The target is a 3-hydroxyacyl-[acyl-carrier-protein] dehydratase from Lactobacillus, an enzyme of fatty acid synthesis. The binder is a nanobody, numbered sequentially along its chain rather than by an antibody scheme.

Target sequence: MPINAAEIQSKLDCQPSLMLLDQVVVLDKDKQIIAQKSVSANEIYFQGHFPNNPVMPGVLLIESMVEAAKLMWDEPDLVLTQVKRGRFREMVKPGMQLTIKVIAKEKYSCQAEVLIAEKKACTADLSFRTE

Starting nanobody: QVQLQESGGGLVQAGGSLRLSCAASGSIDNNFAVDWDRQAPGKQRELVATIFPNGFTAYADSVKGRFTISRDNAKNTVYLQMNSLKPEDTAVYYCNAIEVKGGIVTNNYWGQGTQVTVSS

Computed backbone of the complex, before any changes:
């Protein structure tokens, strides 16, 4: 059940220039989601001090998981309450394509990962509450 | 608008400890995440640790259990406590403050870096 960038933008009420997910390629509501993000050299978070050595900020890897979880549960207003075992394993750079996988474990609790090809770049366990 | 200044670097023997500070000229409380990155000579920059606006943290595998990131919003300062230092931790350490409002990145600021040298 693919979800395109315009639909993601609408569901998450985010601005197009700051989107962390380009499309959803698998959505099993309340159970799992697989989304994708192509990392462009033009992303706003690559501007600044290191123009010849850009790396995607770690917080944005976690935020991509959060946004995917909101789509999986169809709850755009979820509040992140816990990040357990957050780990950065690979640096994310312009030109890479990210796969964001989130698997529900309990209501508003999930395991999440960001992959570059088949390598895990970031992993975390996330928990949320409703507003 | 926000300026960052790292401090606390220096020379330390392997097994020792250092505490880095990233002081901000403006408020970096509820709207900012802060990363610590490092870059050794001839190496790629690597992400070391992150503290989120809500206080949650994440770490690179290479430093998990040895480094602790924390923040003191009253002082507009983020710290990196580095314990059990190894020669491999030798690098220039940079802080990066990322302003996030409503799940959207609005600003990105970098410090000038502080040198950490770990001797055997």
């Amino acid at each position: 059940m693919p979800i395109n960038a315009a639909e993601i933008q609408s569901k998450l009420d985010c601005q197009p220039s700051l989107m962390l997910l380009d499309q959803v390629v698998v959505l099993d509501k309340d159970k799992q989601i697989i989304a994708q993000k192509s990392v462009s050299a033009n992303e706003i978070y690559f501007q600044g001090h290191f123009p010849n050595n850009p790396v995607m900020p770690g917080v944005l890897l976690i935020e991509s998981m959060v946004e995917a979880a909101k789509l999986m549960w169809d709850e755009p207003d979820l509040v992140l309450t816990q990040v357990k075992r957050g780990r950065f394993r690979e640096m994310v750079k312009p030109g890479m394509q990210l796969t964001i996988k989130v698997i529900a474990k309990e209501k508003y609790s999930c395991q999440a990962e960001v992959l570059i090809a088949e390598k895990k770049a970031c992993t975390a366990d996330l928990s949320f509450r409703t507003e | 608008q926000v300026q960052l200044q790292e401090s606390g670097g220096g020379l330390v023997q392997a097994g020792g400890s250092l505490r880095l500070s990233c002081a901000a000229s403006g408020s970096i409380d509820n709207n900012f995440a802060v990363d610590w990155d490092r870059q050794a000579p001839g190496k790629q920059r690597e992400l070391v640790a992150t503290i989120f606006p809500n206080g949650f943290t994440a770490y690179a595998d290479s430093v998990k259990g040895r480094f602790t990131i924390s923040r003191d919003n009253a002082k507009n300062t983020v710290y990196l406590q580095m314990n059990s230092l190894k020669p491999e931790d030798t690098a220039v350490y940079y802080c990066n403050a990322i302003e996030v409002k409503g799940g959207i990145v609005t600003n990105n600021y970098w410090g000038q870096g502080t040198q950490v040298t770990v001797s055997s």

The site centers on target residues Pro57, Gly58 and Val59, where a loop enters a helix. Around them lie a strand from Leu80 to Val83 and loops carrying Gln15, Leu18, Phe50, Arg87, Phe88 and Arg89. Every structure and reported effect comes from computer prediction, not measurement.

## Mutant 1: F52L/F56L

With F52L/F56L in CDR2, the nanobody is expected to be a much stronger binder. Leu52 still rests on target Val59 and Ile62, and Leu56 still covers Leu80 through Val83. Binder Asn54 gains a hydrogen bond to the target's Leu80 backbone. The smaller side chains may let the loop settle closer, though neither swap is tested alone. This mutant becomes the parent sequence.

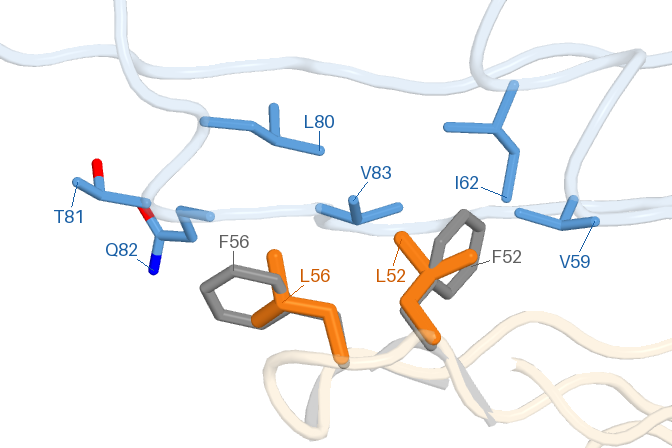
F52L/F56L beside target Val59, Ile62 and Leu80 to Val83, with old side chains gray, new ones orange and target residues blue. The close-ups each come from a single predicted structure, whose polar contacts are dashed; the discussion ignores those that don't recur across predictions.

## Mutant 2: K101R

K101R in CDR3 is expected to leave binding about the same. Neither lysine nor arginine holds a steady contact with the target, and the charge is conserved. Binder Ile98 slips off target Val59 at no evident cost. The parent sequence stays.

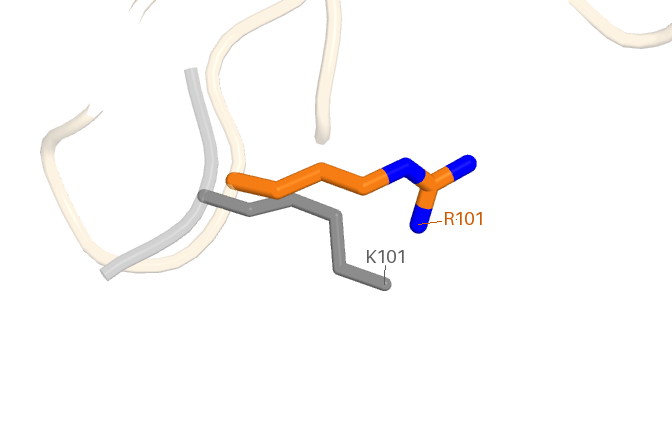
K101R, with no target residue near enough to draw.

## Mutant 3: L56Y

A weaker binder is expected from L56Y. Tyrosine adds a hydrogen bond to the target's Thr81 backbone and keeps touching Thr81, Gln82 and Val83, but gives up leucine's contact with Leu80. This strand seems to suit a compact aliphatic group better than a ring, so Leu56 stays.

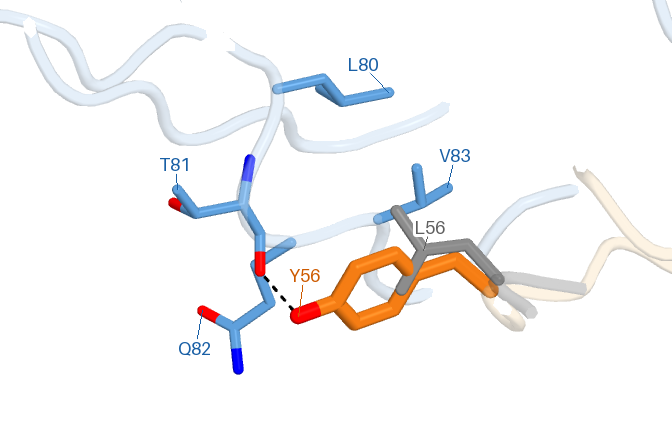
L56Y against target Leu80, Thr81, Gln82 and Val83.

## Mutant 4: I104G

The CDR3 swap I104G is expected to give a stronger binder. Isoleucine leans on target Gln15, whereas glycine only grazes Gln15, Ser17 and Leu18. Its neighbors gain, however: binder Gly103 forms a backbone-to-backbone hydrogen bond with Gln15, and the Val105 backbone bonds to Ser17. Farther off, binder Asp35 now touches target Pro57. Removing the side chain probably lets the main chain approach the target. Gly104 is carried forward.

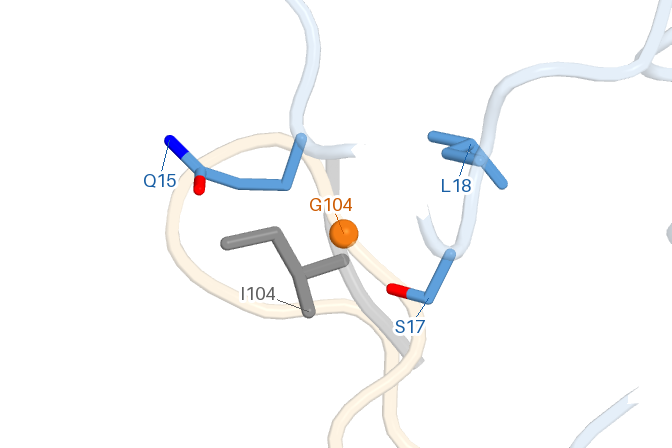
I104G near target Gln15, Ser17 and Leu18.

## Mutant 5: D35Y/G103W/G104N

D35Y/G103W/G104N is expected to be a far weaker binder. No reliable pose emerges, so its contacts are unknown. In the parent sequence, Asp35 of CDR1 sits against target Pro57 and hydrogen-bonds to the Gly58 backbone, while both glycines lie by Gln15. Crowding at either place is plausible, and the mutant is dropped.

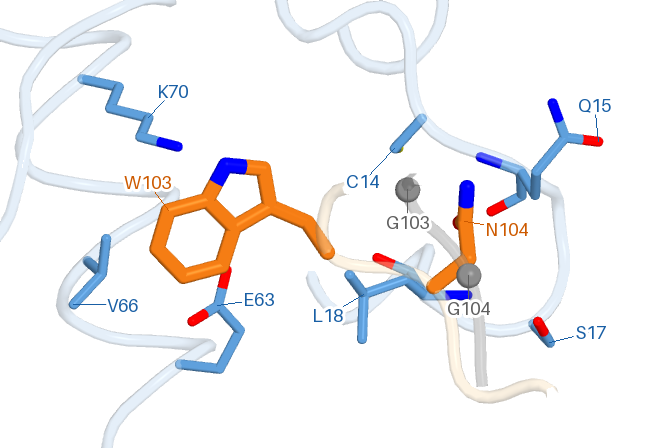
G103W/G104N laid onto the parent's pose, near target Cys14, Gln15, Ser17, Leu18 and Glu63.

## Mutant 6: D35I/G103Q

For D35I/G103Q, the expectation is a much weaker binder. The complex cannot be placed with confidence. Isoleucine has no polar group for Asp35's bond to target Gly58, and glutamine may disturb the backbone pairing with Gln15. The two effects cannot be separated, and neither swap is kept.

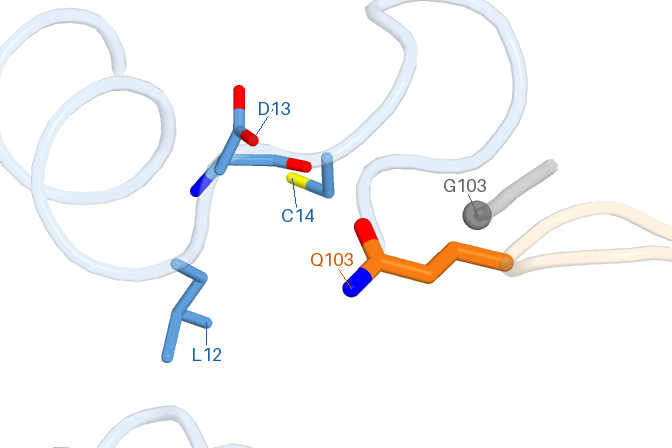
G103Q near target Leu12, Asp13 and Cys14.

## Mutant 7: L52Y/G103D/V105I

Combining L52Y/G103D/V105I is expected to make a weaker binder, although contacts increase. Tyr52 adds a hydrogen bond to the target's Val59 backbone and reaches Leu80. Ile105 extends from target Ser17 and Ile44 to Leu18 and Leu60. Asp103 keeps the Gln15 backbone bond but brings its negative charge close to target Asp13, and binder Thr50 loses touch with Gly58. Repulsion or the bulkier ring at 52 could outweigh the gains. The parent sequence stands.

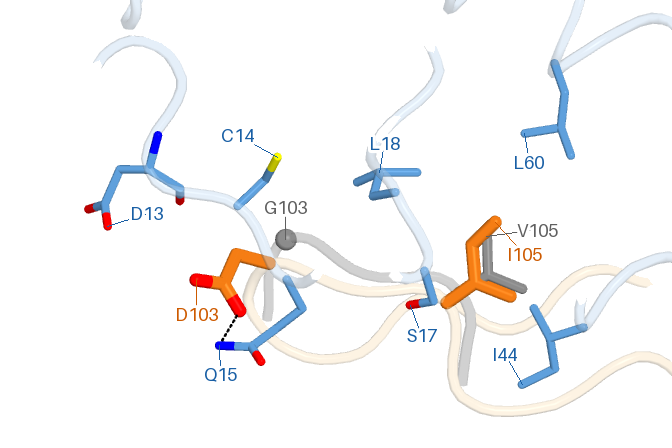
G103D/V105I among target Asp13, Gln15, Ser17, Leu18, Ile44 and Leu60.

## Mutant 8: D35F

On its own, D35F is expected to yield a far weaker binder, with no dependable pose. Phenylalanine cannot replace aspartate's hydrogen bond to target Gly58, and its ring may not fit beside Pro57. One swap here is enough to unsettle the modelled complex, so Asp35 stays.

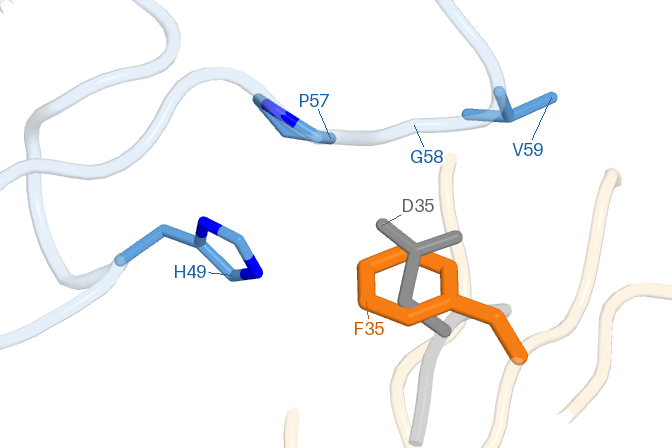
D35F beside target His49, Pro57, Gly58 and Val59.

## Mutant 9: D35S/L52M

D35S/L52M is expected to be a much weaker binder. Ser35 makes no lasting contact, and Met52 leaves target Val59 and Ile62 to brush Leu80. Binder Thr50 comes off Gly58, while Tyr59 and Asp61 lose their backbone bonds to target Phe88. Serine may be too short to reach Gly58, though methionine could share the blame. Both are discarded.

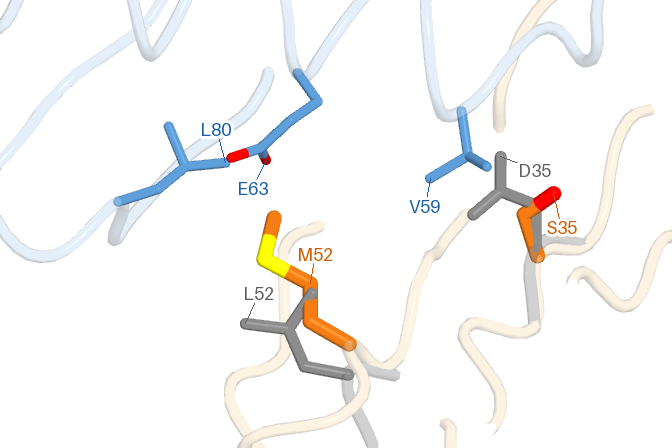
D35S/L52M with the old binder laid onto the new pose, near target Val59, Glu63 and Leu80.

## Mutant 10: D35N

From D35N, a far weaker binder is expected. Asparagine nearly matches aspartate in shape, yet it loses the hydrogen bond and only skims target Pro57, Gly58 and Val59. Binder Leu47 picks up Val55 and Pro57, while Thr50 loses Gly58. This suggests that the charged carboxylate itself matters, probably as a strong acceptor for the backbone NH at the helix's start. The parent sequence is unchanged.

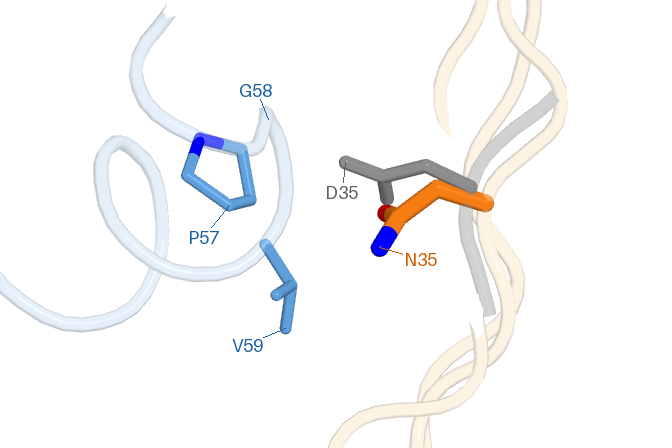
D35N next to target Pro57, Gly58 and Val59.

## Mutant 11: D35L/V105I

The pair D35L/V105I is expected to produce a much weaker binder. Without a trustworthy pose, it is unknown whether Ile105 keeps valine's contacts with target Ser17 and Ile44. Leu35 cannot bond to Gly58 and is the likelier cause, given the single swaps there. Neither is retained.

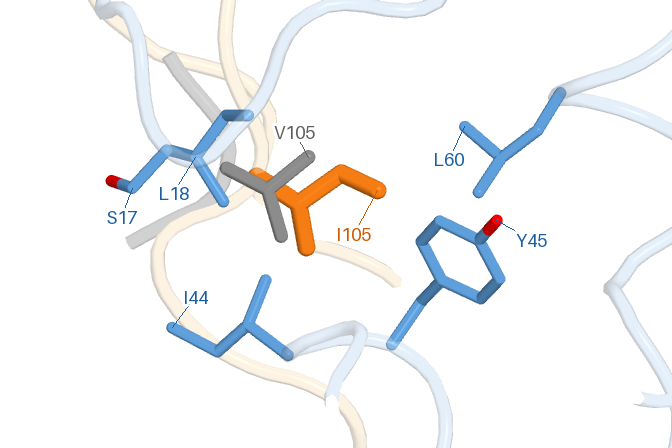
V105I among target Ser17, Leu18, Ile44, Tyr45 and Leu60.

## Mutant 12: V100L

V100L in CDR3 is expected to be a stronger binder. Valine scarcely reaches target Leu18, while the longer leucine settles against it. The added nonpolar contact likely explains the gain, and Leu100 joins the parent sequence.

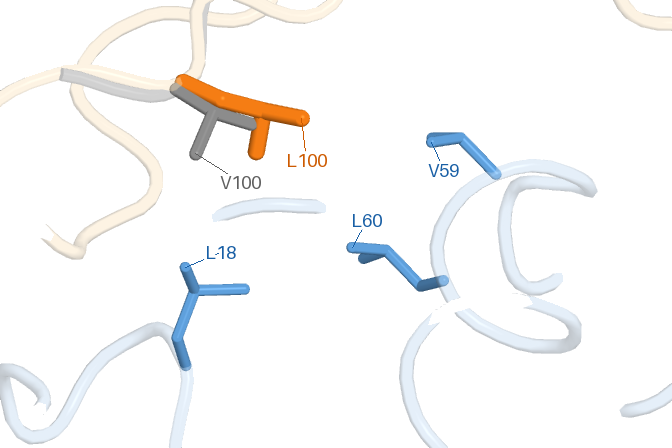
V100L by target Leu18, Val59 and Leu60.

## Mutant 13: N30S

With N30S in CDR1, the binder is expected to be neither stronger nor weaker. Neither residue engages the target consistently, and a new contact between binder Asn108 and target Tyr45 brings no evident benefit. Asn30 remains.

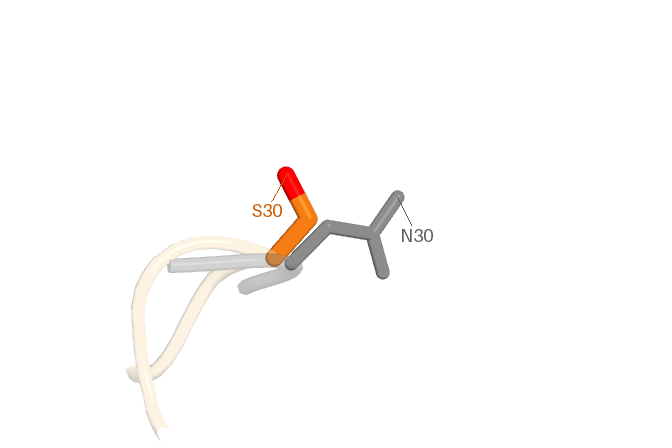
N30S, with no target residue within drawing range.

## Mutant 14: T57A/G103A/T106I

T57A/G103A/T106I is expected to give a stronger binder. In CDR2, Ala57 only grazes target Val83, as threonine does. In CDR3, Ala103 trades the Gln15 backbone bond for contact with target Leu20 and Glu67, and Ile106 meets Leu18 where threonine has no steady partner. Binder Lys101 also reaches Leu18, while Val105 loses its bond and packing with Ser17 and gains Tyr45. The loop appears to exchange hydrogen bonds for nonpolar packing, though no single swap can be credited. All three are carried forward.

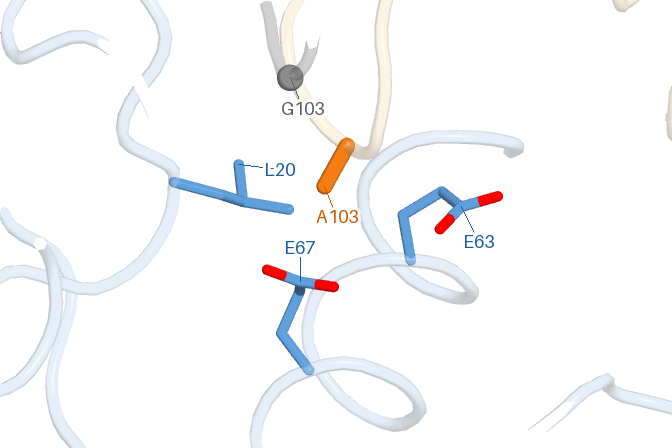
G103A with the old binder laid onto the new pose, near target Leu20, Glu63 and Glu67.

## Mutant 15: A33V/D35N/K101G

A far weaker binder is expected of A33V/D35N/K101G. Its pose is too uncertain to read. Valine may crowd target Val59 where alanine fits, and glycine removes the side chain that lies on Leu18. D35N is already costly alone and may account for much of the loss. The parent sequence is kept.

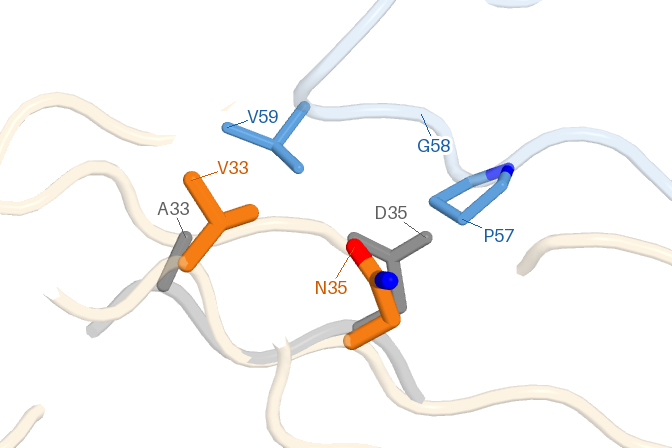
A33V/D35N laid onto the parent's pose, beside target Pro57, Gly58 and Val59.

## The resulting design

The best design is mutant 14, carrying F52L/F56L/T57A/V100L/G103A/I104G/T106I. It has a confidently modelled interface and is expected to be a much stronger binder than the starting nanobody.

Final sequence: QVQLQESGGGLVQAGGSLRLSCAASGSIDNNFAVDWDRQAPGKQRELVATILPNGLAAYADSVKGRFTISRDNAKNTVYLQMNSLKPEDTAVYYCNAIELKGAGVINNYWGQGTQVTVSS

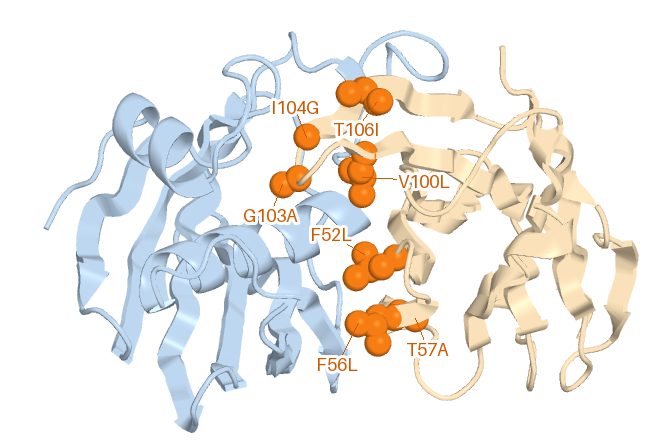
The whole final complex, with the target pale blue, the binder pale orange and side chains that differ from the start as orange spheres.

## What the target wants

Above all, the predictions favor aspartate at binder position 35, bonded to the target's Gly58 backbone. Every mutant replacing it fares far worse, even with asparagine alone. In CDR2 they favor leucines at 52 and 56, against target Val59 and the Leu80 to Val83 strand. In CDR3 they favor glycine at 104 and nonpolar side chains near target Leu18 and Leu20: Leu100 and, with less individual evidence, Ala103 and Ile106.

Other contacts are present from start to finish but untested. Binder Asp61 forms salt bridges with target Arg87 and Arg89, the binder's Tyr59 backbone pairs with Gly86 and Phe88, and binder Arg45, Tyr94 and Trp110 surround target Phe50.

The predictions disfavor tyrosine at 56 and, less certainly, a ring at 52 or a large or acidic residue at 103. Extra hydrogen bonds do not by themselves improve predicted binding, and conservative swaps at positions not touching the target change little.